# Side-chain variants of a minibinder against a clostridial 2'-5' RNA ligase family protein

A tyrosine set between a proline and a phenylalanine marked one loop of the site examined here, on a 2'-5' RNA ligase family protein from Clostridium. Variants of a 70-residue minibinder, made up of two helices and a C-terminal tail, were compared against this target. All structures and outcomes were obtained by computation, and none was measured.

Target sequence: MLYYLVALFDKVSYAIIKPLQESISNEYKLYENLPMLHITLAVIEDPDMDKLNEVVKNTLKSYKKFEVHLNGLIKFGEPYRSVNLKVDEESGVIKKLSRELYENLSKEGFKLTSNPDTWQLHVSLANPYFAQRVWGEDEFESAYTKLQDYNFDRELLIDEIQFWRPINDESKMVVFSYPLH

Starting binder sequence: MTPKEKFRALFEALSAEFKAKLKAIEEAGGEDEEDLIEELQEWFAEEFHKQGKQRLEDDPEAKDADFLFL

Predicted structure:
Amino acid sequence: MLYYLVALFDKVSYAIIKPLQESISNEYKLYENLPMLHITLAVIEDPDMDKLNEVVKNTLKSYKKFEVHLNGLIKFGEPYRSVNLKVDEESGVIKKLSRELYENLSKEGFKLTSNPDTWQLHVSLANPYFAQRVWGEDEFESAYTKLQDYNFDRELLIDEIQFWRPINDESKMVVFSYPLH
Amino acid sequence: MTPKEKFRALFEALSAEFKAKLKAIEEAGGEDEEDLIEELQEWFAEEFHKQGKQRLEDDPEAKDADFLFL
């Protein structure tokens, strides 16, 4: 079973991104229930929940709310078409956090499927997960082109880390929550 | 067949299986419908991950983010 460590935006930052997600979903009829916008930091297979909670708490002790720079778009193509906001990995602390989580969990014997050396940090605006249909190549390319014209470039605030089940139900997906001070 | 063509076919088959199972759950309409849909979503995530691991082994141009963008 896969579980996800994610970074979440504060309310103001979330409201800046959400219209982009809504626009794509409404135009292409992708989602009945919009997935929560987030940045995936780590993917863990079959975790010991109590031990994971302890490692994550200890790693996050040195972290406060932090800014992330979202600049432009990145797309992941065939066959798993997704359109994403690109995270600037060379600024701020988010890449350092992703690496520390990976290192600290790996030391404790956790099985991680997200390697920070090859994982590209992103905010997914549209992807095949939780979609009510798989969109076509022409739709995917059209959505990507329209969003490129938007020229998204913002500093946004991360105020919480969460540990998730891979389901689209905000009331049931959250296993652990780690608000940042 | 190229690695990309192979994994497109696998993904299309996985997506078709997901849709068929979802339709069966919705047509049954039981009190457990919501729980069964959640279990199906967890199953899809697991199968998608298996495809991603196999493609990373078989396709030197593949990247982790191509498959794990939840």

In each round, mutations were made in the best design so far, termed the current lead, and the variant was compared with it. The starting design, which held that place first, could not be positioned reliably on the target.

## Round 1: E38F

E38F came out about level with the starting design in the prediction and was not kept. It replaced an acidic side chain in the binder's second helix with an aromatic one. Neither design settled into a dependable pose, so there were no contacts to interpret.

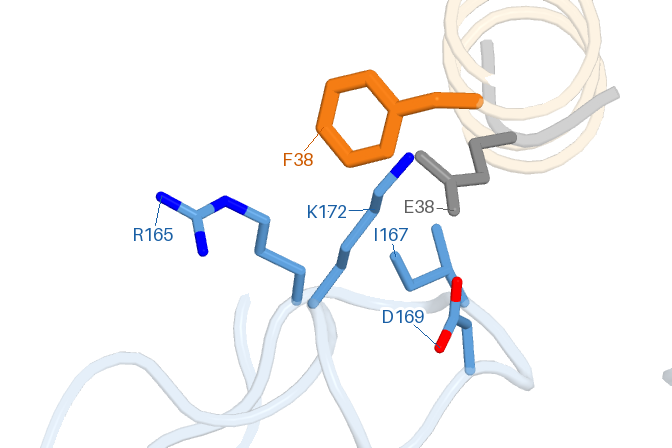
The binder mutation E38F is shown with the old side chain in gray, the new one in orange, and target residues R165, I167, D169 and K172 in blue. Only one of the repeated predictions is pictured each time, with dashes for its possible hydrogen bonds; only those that persist from model to model count as bonds in the text.

## Round 2: F11K

F11K came out behind in the prediction, leaving the starting design as the current lead. A flexible, charged lysine in the first helix may have been a poor substitute for a broad hydrophobic ring, but with neither design reliably placed, contacts could not confirm this.

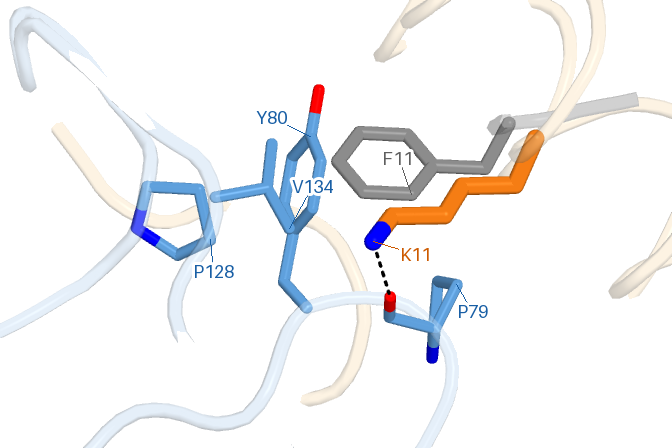
Binder F11K is shown with target P79, Y80, P128 and V134.

## Round 3: R8G/A45I

With R8G/A45I, the binder fell behind in the prediction, and both mutations were dropped. Placement on the target remained uncertain. Glycine at position 8 of the first helix and β-branched isoleucine at position 45 of the second are both poorer helix formers than the residues they replaced, so either might have contributed.

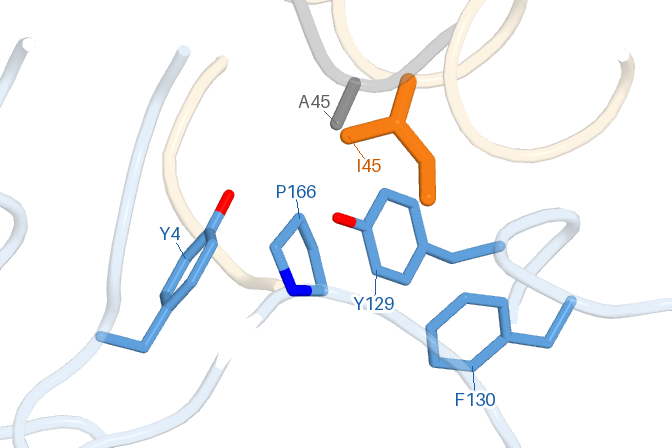
Binder A45I is shown with target Y4, Y129, F130 and P166.

## Round 4: F7H/F69S

F7H/F69S came out far ahead in the prediction and became the current lead. The binder now adopted a credible pose. Its H7, in the first helix, grazed target P79, while S69, in the tail, lay just within reach of target Y4, T40, V43, W119 and Y129.

Such light contacts did not explain so large a gain. One or both phenylalanines may have obstructed an arrangement that smaller, more polar residues allowed, but the two mutations were never examined separately.

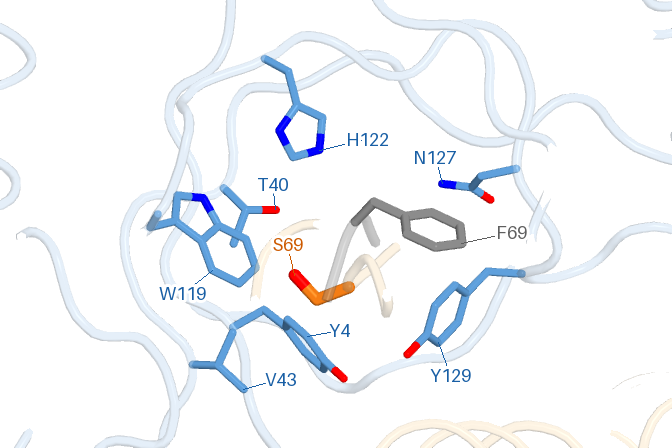
Binder F69S is shown with target Y4, T40, V43, W119, H122, N127 and Y129.

## Round 5: F11M

The prediction put F11M far behind the current lead, and phenylalanine stayed. Binder F11 had rested against target P79, Y80, P128 and V134, whereas methionine made no lasting contact with the target. Prolines and tyrosines offer good packing surfaces for an aromatic ring. Since methionine is also hydrophobic, the loss suggested that the shape and rigidity of the ring mattered, in keeping with the earlier result for lysine.

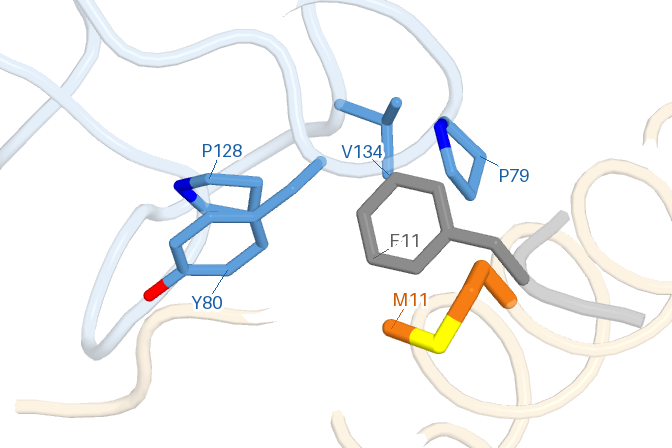
Binder F11M is shown with target P79, Y80, P128 and V134.

## Round 6: F48I

F48I finished behind in the prediction and was set aside. From the second helix, binder F48 had spanned target Y80, P128 and Y129. Isoleucine reached only Y129, and the nearby binder F44 lost its own packing against that tyrosine. The shorter, β-branched side chain was probably unable to bridge the two target loops, and it may also have disturbed its neighbor.

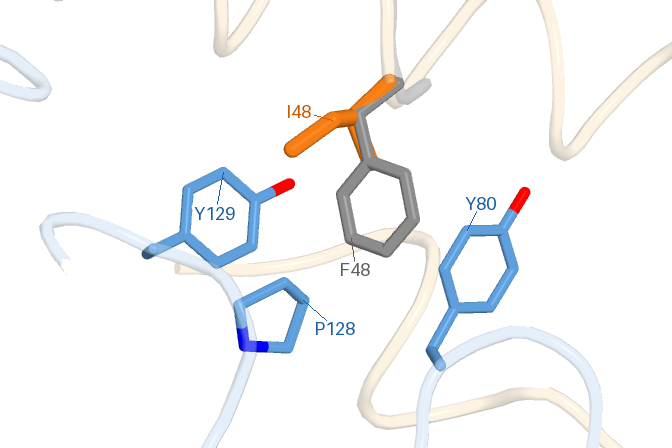
Binder F48I is shown with target Y80, P128 and Y129.

## Round 7: L70W

L70W came out far behind in the prediction, so leucine remained the binder's last residue. It had nestled among target Y4, Y129, F130, W164 and P166, with its backbone hydrogen-bonded to target H38 and N127.

Tryptophan kept the aromatic partners and packed against target H38, but it lost P166, and its backbone exchanged N127 for T40. Binder S69 also came to lie against target F76. The bulky indole apparently shifted the end of the tail, and the new contacts did not make up for the altered fit.

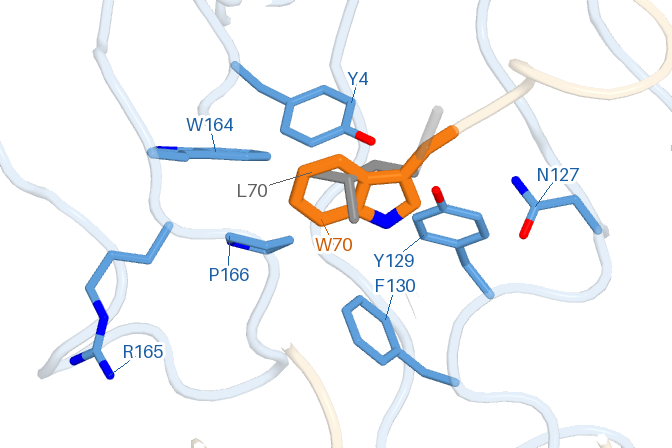
Binder L70W is shown with target Y4, N127, Y129, F130, W164, R165 and P166.

## Round 8: E42W/K53Q

E42W/K53Q left the design far behind in the prediction and was discarded. In the second helix, binder E42 had formed a salt bridge with target R165 while lying against M1, P166 and I167, and binder K53 had only brushed target E45. After the mutations, the binder could no longer be placed with confidence. Losing the charge pair or adding bulk at position 42 was a plausible cause, although an effect of K53Q could not be excluded.

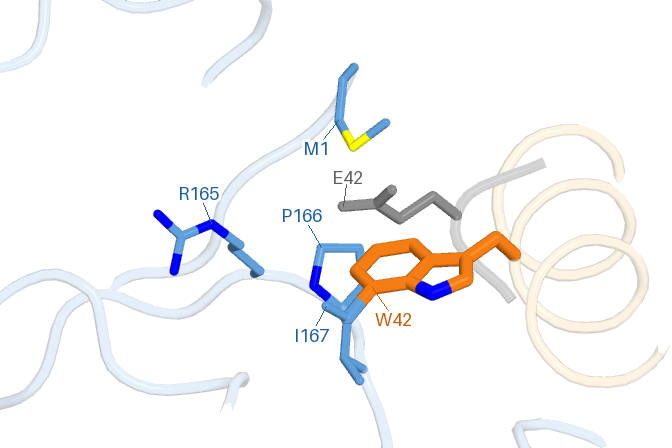
Binder E42W is shown with target M1, R165, P166 and I167.

## Round 9: D66S

D66S moved ahead in the prediction and was carried forward. The aspartate in the binder's tail had made only glancing contact with target F76 and Y80. Serine packed against target F76 and W119 and formed a hydrogen bond to the backbone of Q120. A small, neutral side chain was presumably easier to seat beside aromatic rings than a strongly hydrated carboxylate.

Elsewhere, binder D64 gained packing and a hydrogen bond with target Q120, and binder H49 settled against target E45. Binder E46 lost its hydrogen bond to the backbone of target L2.

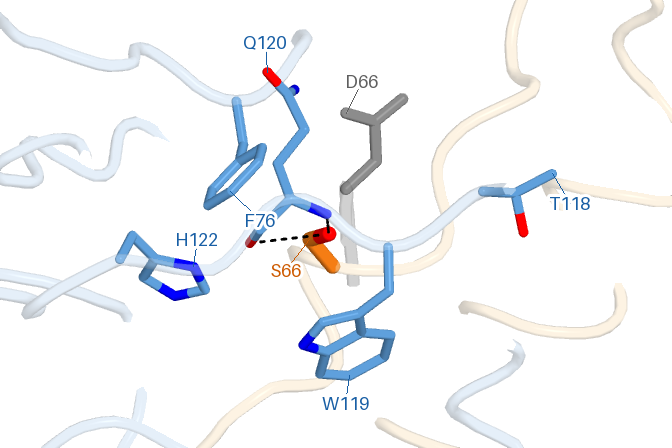
Binder D66S is shown with target F76, T118, W119, Q120 and H122, with the old binder superimposed on the new pose.

## Round 10: Q41E

Q41E roughly tied with the current lead in the prediction and was not adopted. At this position in the second helix, both residues lay against target F130 and I167 and hydrogen-bonded to the backbone of N168. Their similar shapes seemed to matter more than their difference in charge.

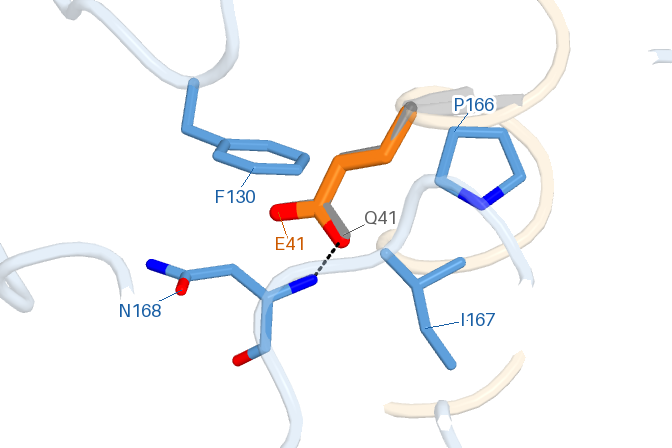
Binder Q41E is shown with target F130, P166, I167 and N168.

## Round 11: R55F

R55F came out ahead in the prediction, joining F7H, F69S and D66S in the current lead. Near the end of the second helix, arginine had hydrogen-bonded to the backbone of target E78. Phenylalanine instead covered target P79 and Y80, whose rings likely suited a flat, nonpolar partner.

Contacts from the first helix shifted too. Binder H7 now packed against target P79, while binder F11 ceased to do so. Binder R8 gave up a salt bridge with target E78, gaining packing with target R81 and a hydrogen bond to the backbone of W135. These changes may have shared in the improvement.

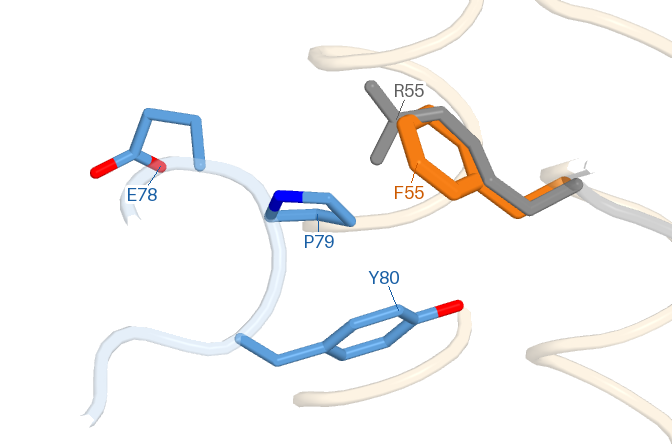
Binder R55F is shown with target E78, P79 and Y80.

## Round 12: E34D/H49R

The pair E34D/H49R trailed the current lead in the prediction and was dropped. Both positions lay in the second helix. Binder E34 had sat near the like-charged target D169, whereas aspartate just grazed target K172.

Binder H49 had fitted against target L2, E45 and T113, hydrogen-bonding to the latter two. Arginine kept L2 and formed a salt bridge with E45 but lost T113. Binder K53 lost its own salt bridge to target E45, while the backbone of binder L70 gained a hydrogen bond to target H38. Arginine may simply have displaced an existing charge pair, though its effect was not isolated from that of E34D.

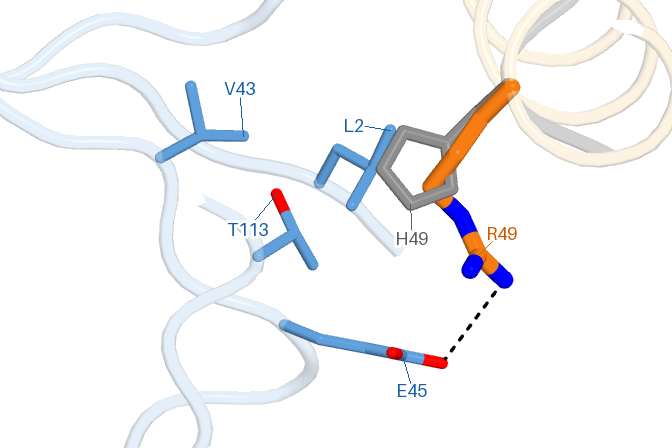
Binder H49R is shown with target L2, V43, E45 and T113.

## Round 13: F18I/F44W

F18I/F44W came out about even in the prediction, and the current lead stood. In the first helix, binder F18 had skimmed target A131, and isoleucine made no persistent contact. In the second, tryptophan at position 44 met target P128 and Y129 as phenylalanine had. Binder E46 also drew near the like-charged target D46. Both mutations appeared to be tolerated, although opposing effects could have cancelled.

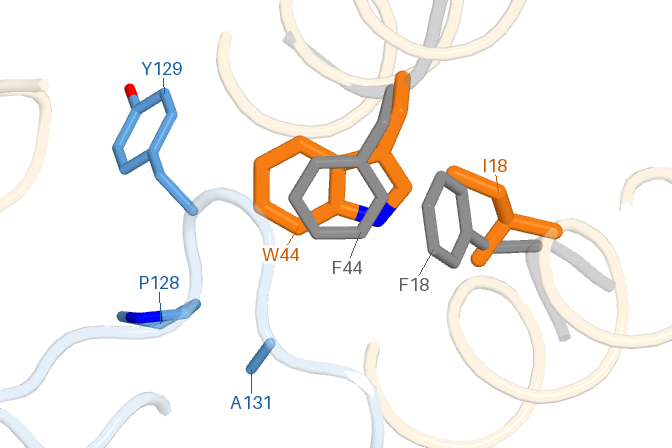
Binder F18I/F44W is shown with target P128, Y129 and A131.

## Round 14: K19L

The prediction placed K19L alongside the current lead, so lysine was retained. From the first helix, leucine packed against target Q132, which lysine had scarcely reached, while binder R8 lost its hydrogen bond to the backbone of target W135. Nonpolar contact with a polar loop residue probably offered little net benefit.

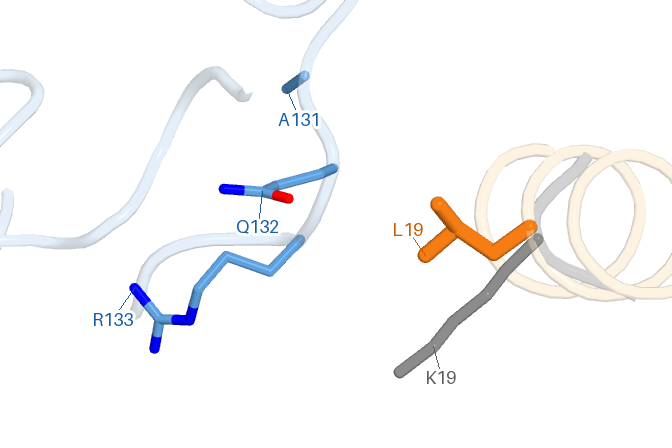
Binder K19L is shown with target A131, Q132 and R133.

## Round 15: F48L

F48L ended roughly level in the prediction and was not carried forward. Leucine lost target P128 but held both Y80 and Y129. Binder A45 gained packing against target Y129, and the backbone of binder G52 hydrogen-bonded to target Y80. In exchange, binder F55 lost its packing with Y80, and binder L68 lost its backbone hydrogen bond to Y129.

Isoleucine, an isomer of leucine, had lost target Y80 and fallen behind in an earlier lead. Together, the results suggested that reaching both tyrosines mattered more here than aromaticity.

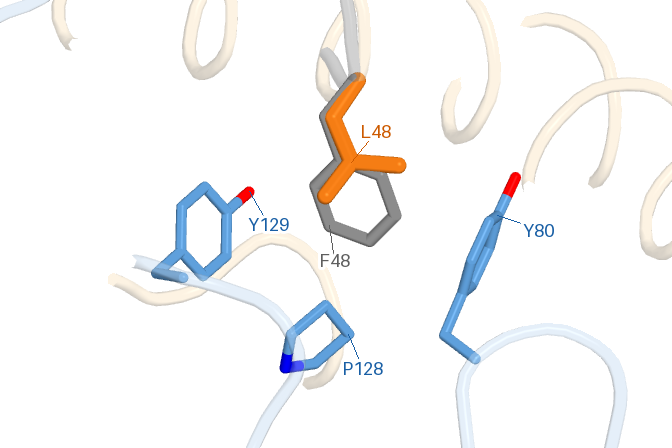
Binder F48L is shown with target Y80, P128 and Y129.

## Round 16: F67D/S69N

F67D/S69N came out behind in the prediction, and the tail was left unchanged. Binder F67 had lain against target F76 and Y80, of which aspartate kept only F76. Binder S69 had packed with target T40 and W119 and hydrogen-bonded to H122, whereas asparagine met Y4, V43 and W119 without that bond.

Binder L68 gained contact with target Y80, and binder L70 gained a backbone hydrogen bond to target T40. However, binder H49 lost its hydrogen bonds to target E45 and T113, and binder K53 lost its salt bridge with E45. Charge beside an aromatic surface, added bulk at position 69, or both may have unsettled the interface.

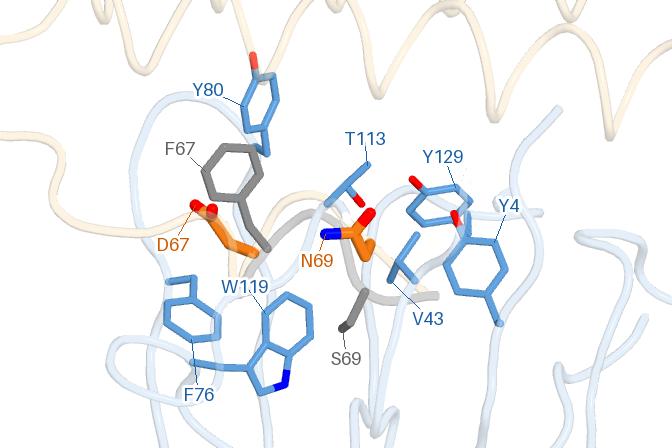
Binder F67D/S69N is shown with target Y4, V43, F76, Y80, T113, W119 and Y129.

## Round 17: R8L

R8L came out neither clearly ahead nor behind in the prediction and was not kept. Binder R8 had hydrogen-bonded to the backbones of target P79 and W135 and packed against P79 and the like-charged R81. Leucine preserved the packing without the bonds. Binder E12 gained contact with target V134, and the backbone of binder S69 bonded to target T40. These gains and relief from charge repulsion may have offset the loss.

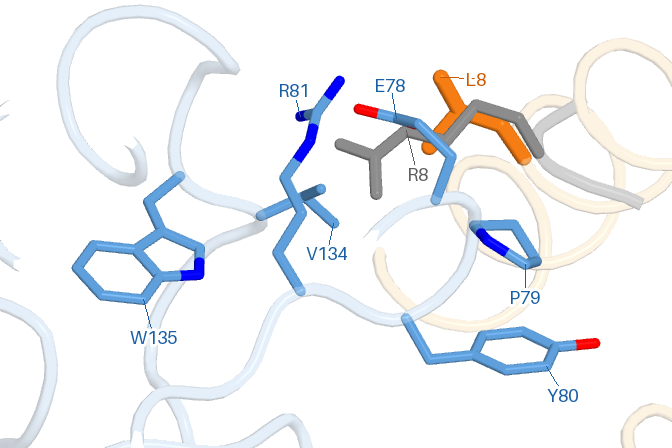
Binder R8L is shown with target E78, P79, Y80, R81, V134 and W135.

## The F7H/R55F/D66S/F69S design

The best design of the series was the round 11 variant, carrying F7H/R55F/D66S/F69S. It came out far ahead of the start in the prediction, with a confidently modelled interface.

Final binder sequence: MTPKEKHRALFEALSAEFKAKLKAIEEAGGEDEEDLIEELQEWFAEEFHKQGKQFLEDDPEAKDASFLSL

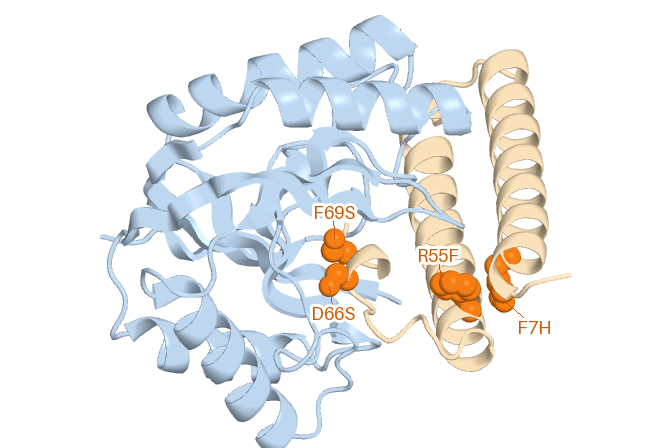
The final complex is shown with the target in pale blue, the binder in pale orange, and the side chains changed by F7H/R55F/D66S/F69S as orange spheres.

## What the predictions favored

The predictions favored hydrophobic cover for the target loops bearing P79, Y80, P128 and Y129, supplied by binder positions 11, 44, 48 and 55. Phenylalanine was preferred to methionine or lysine at 11 and to arginine at 55. Position 48 accepted phenylalanine or leucine but fared worse with isoleucine, and 44 appeared to tolerate a larger ring.

In the binder's tail, the favored pattern was a small, neutral residue at 66 and leucine rather than tryptophan at 70, among the target's aromatic side chains. Phenylalanine at 67 and serine at 69 were supported only by paired mutations, as was histidine at 7 in the first helix.

Along the second helix, the favored design paired binder E42 with target R165, binder H49 with target E45 and T113, and binder K53 with target E45. Double mutations that disturbed these pairings fell behind, which argued against replacing those residues. The single mutations tried at binder positions 8, 19 and 41 made little predicted difference, suggesting more freedom there.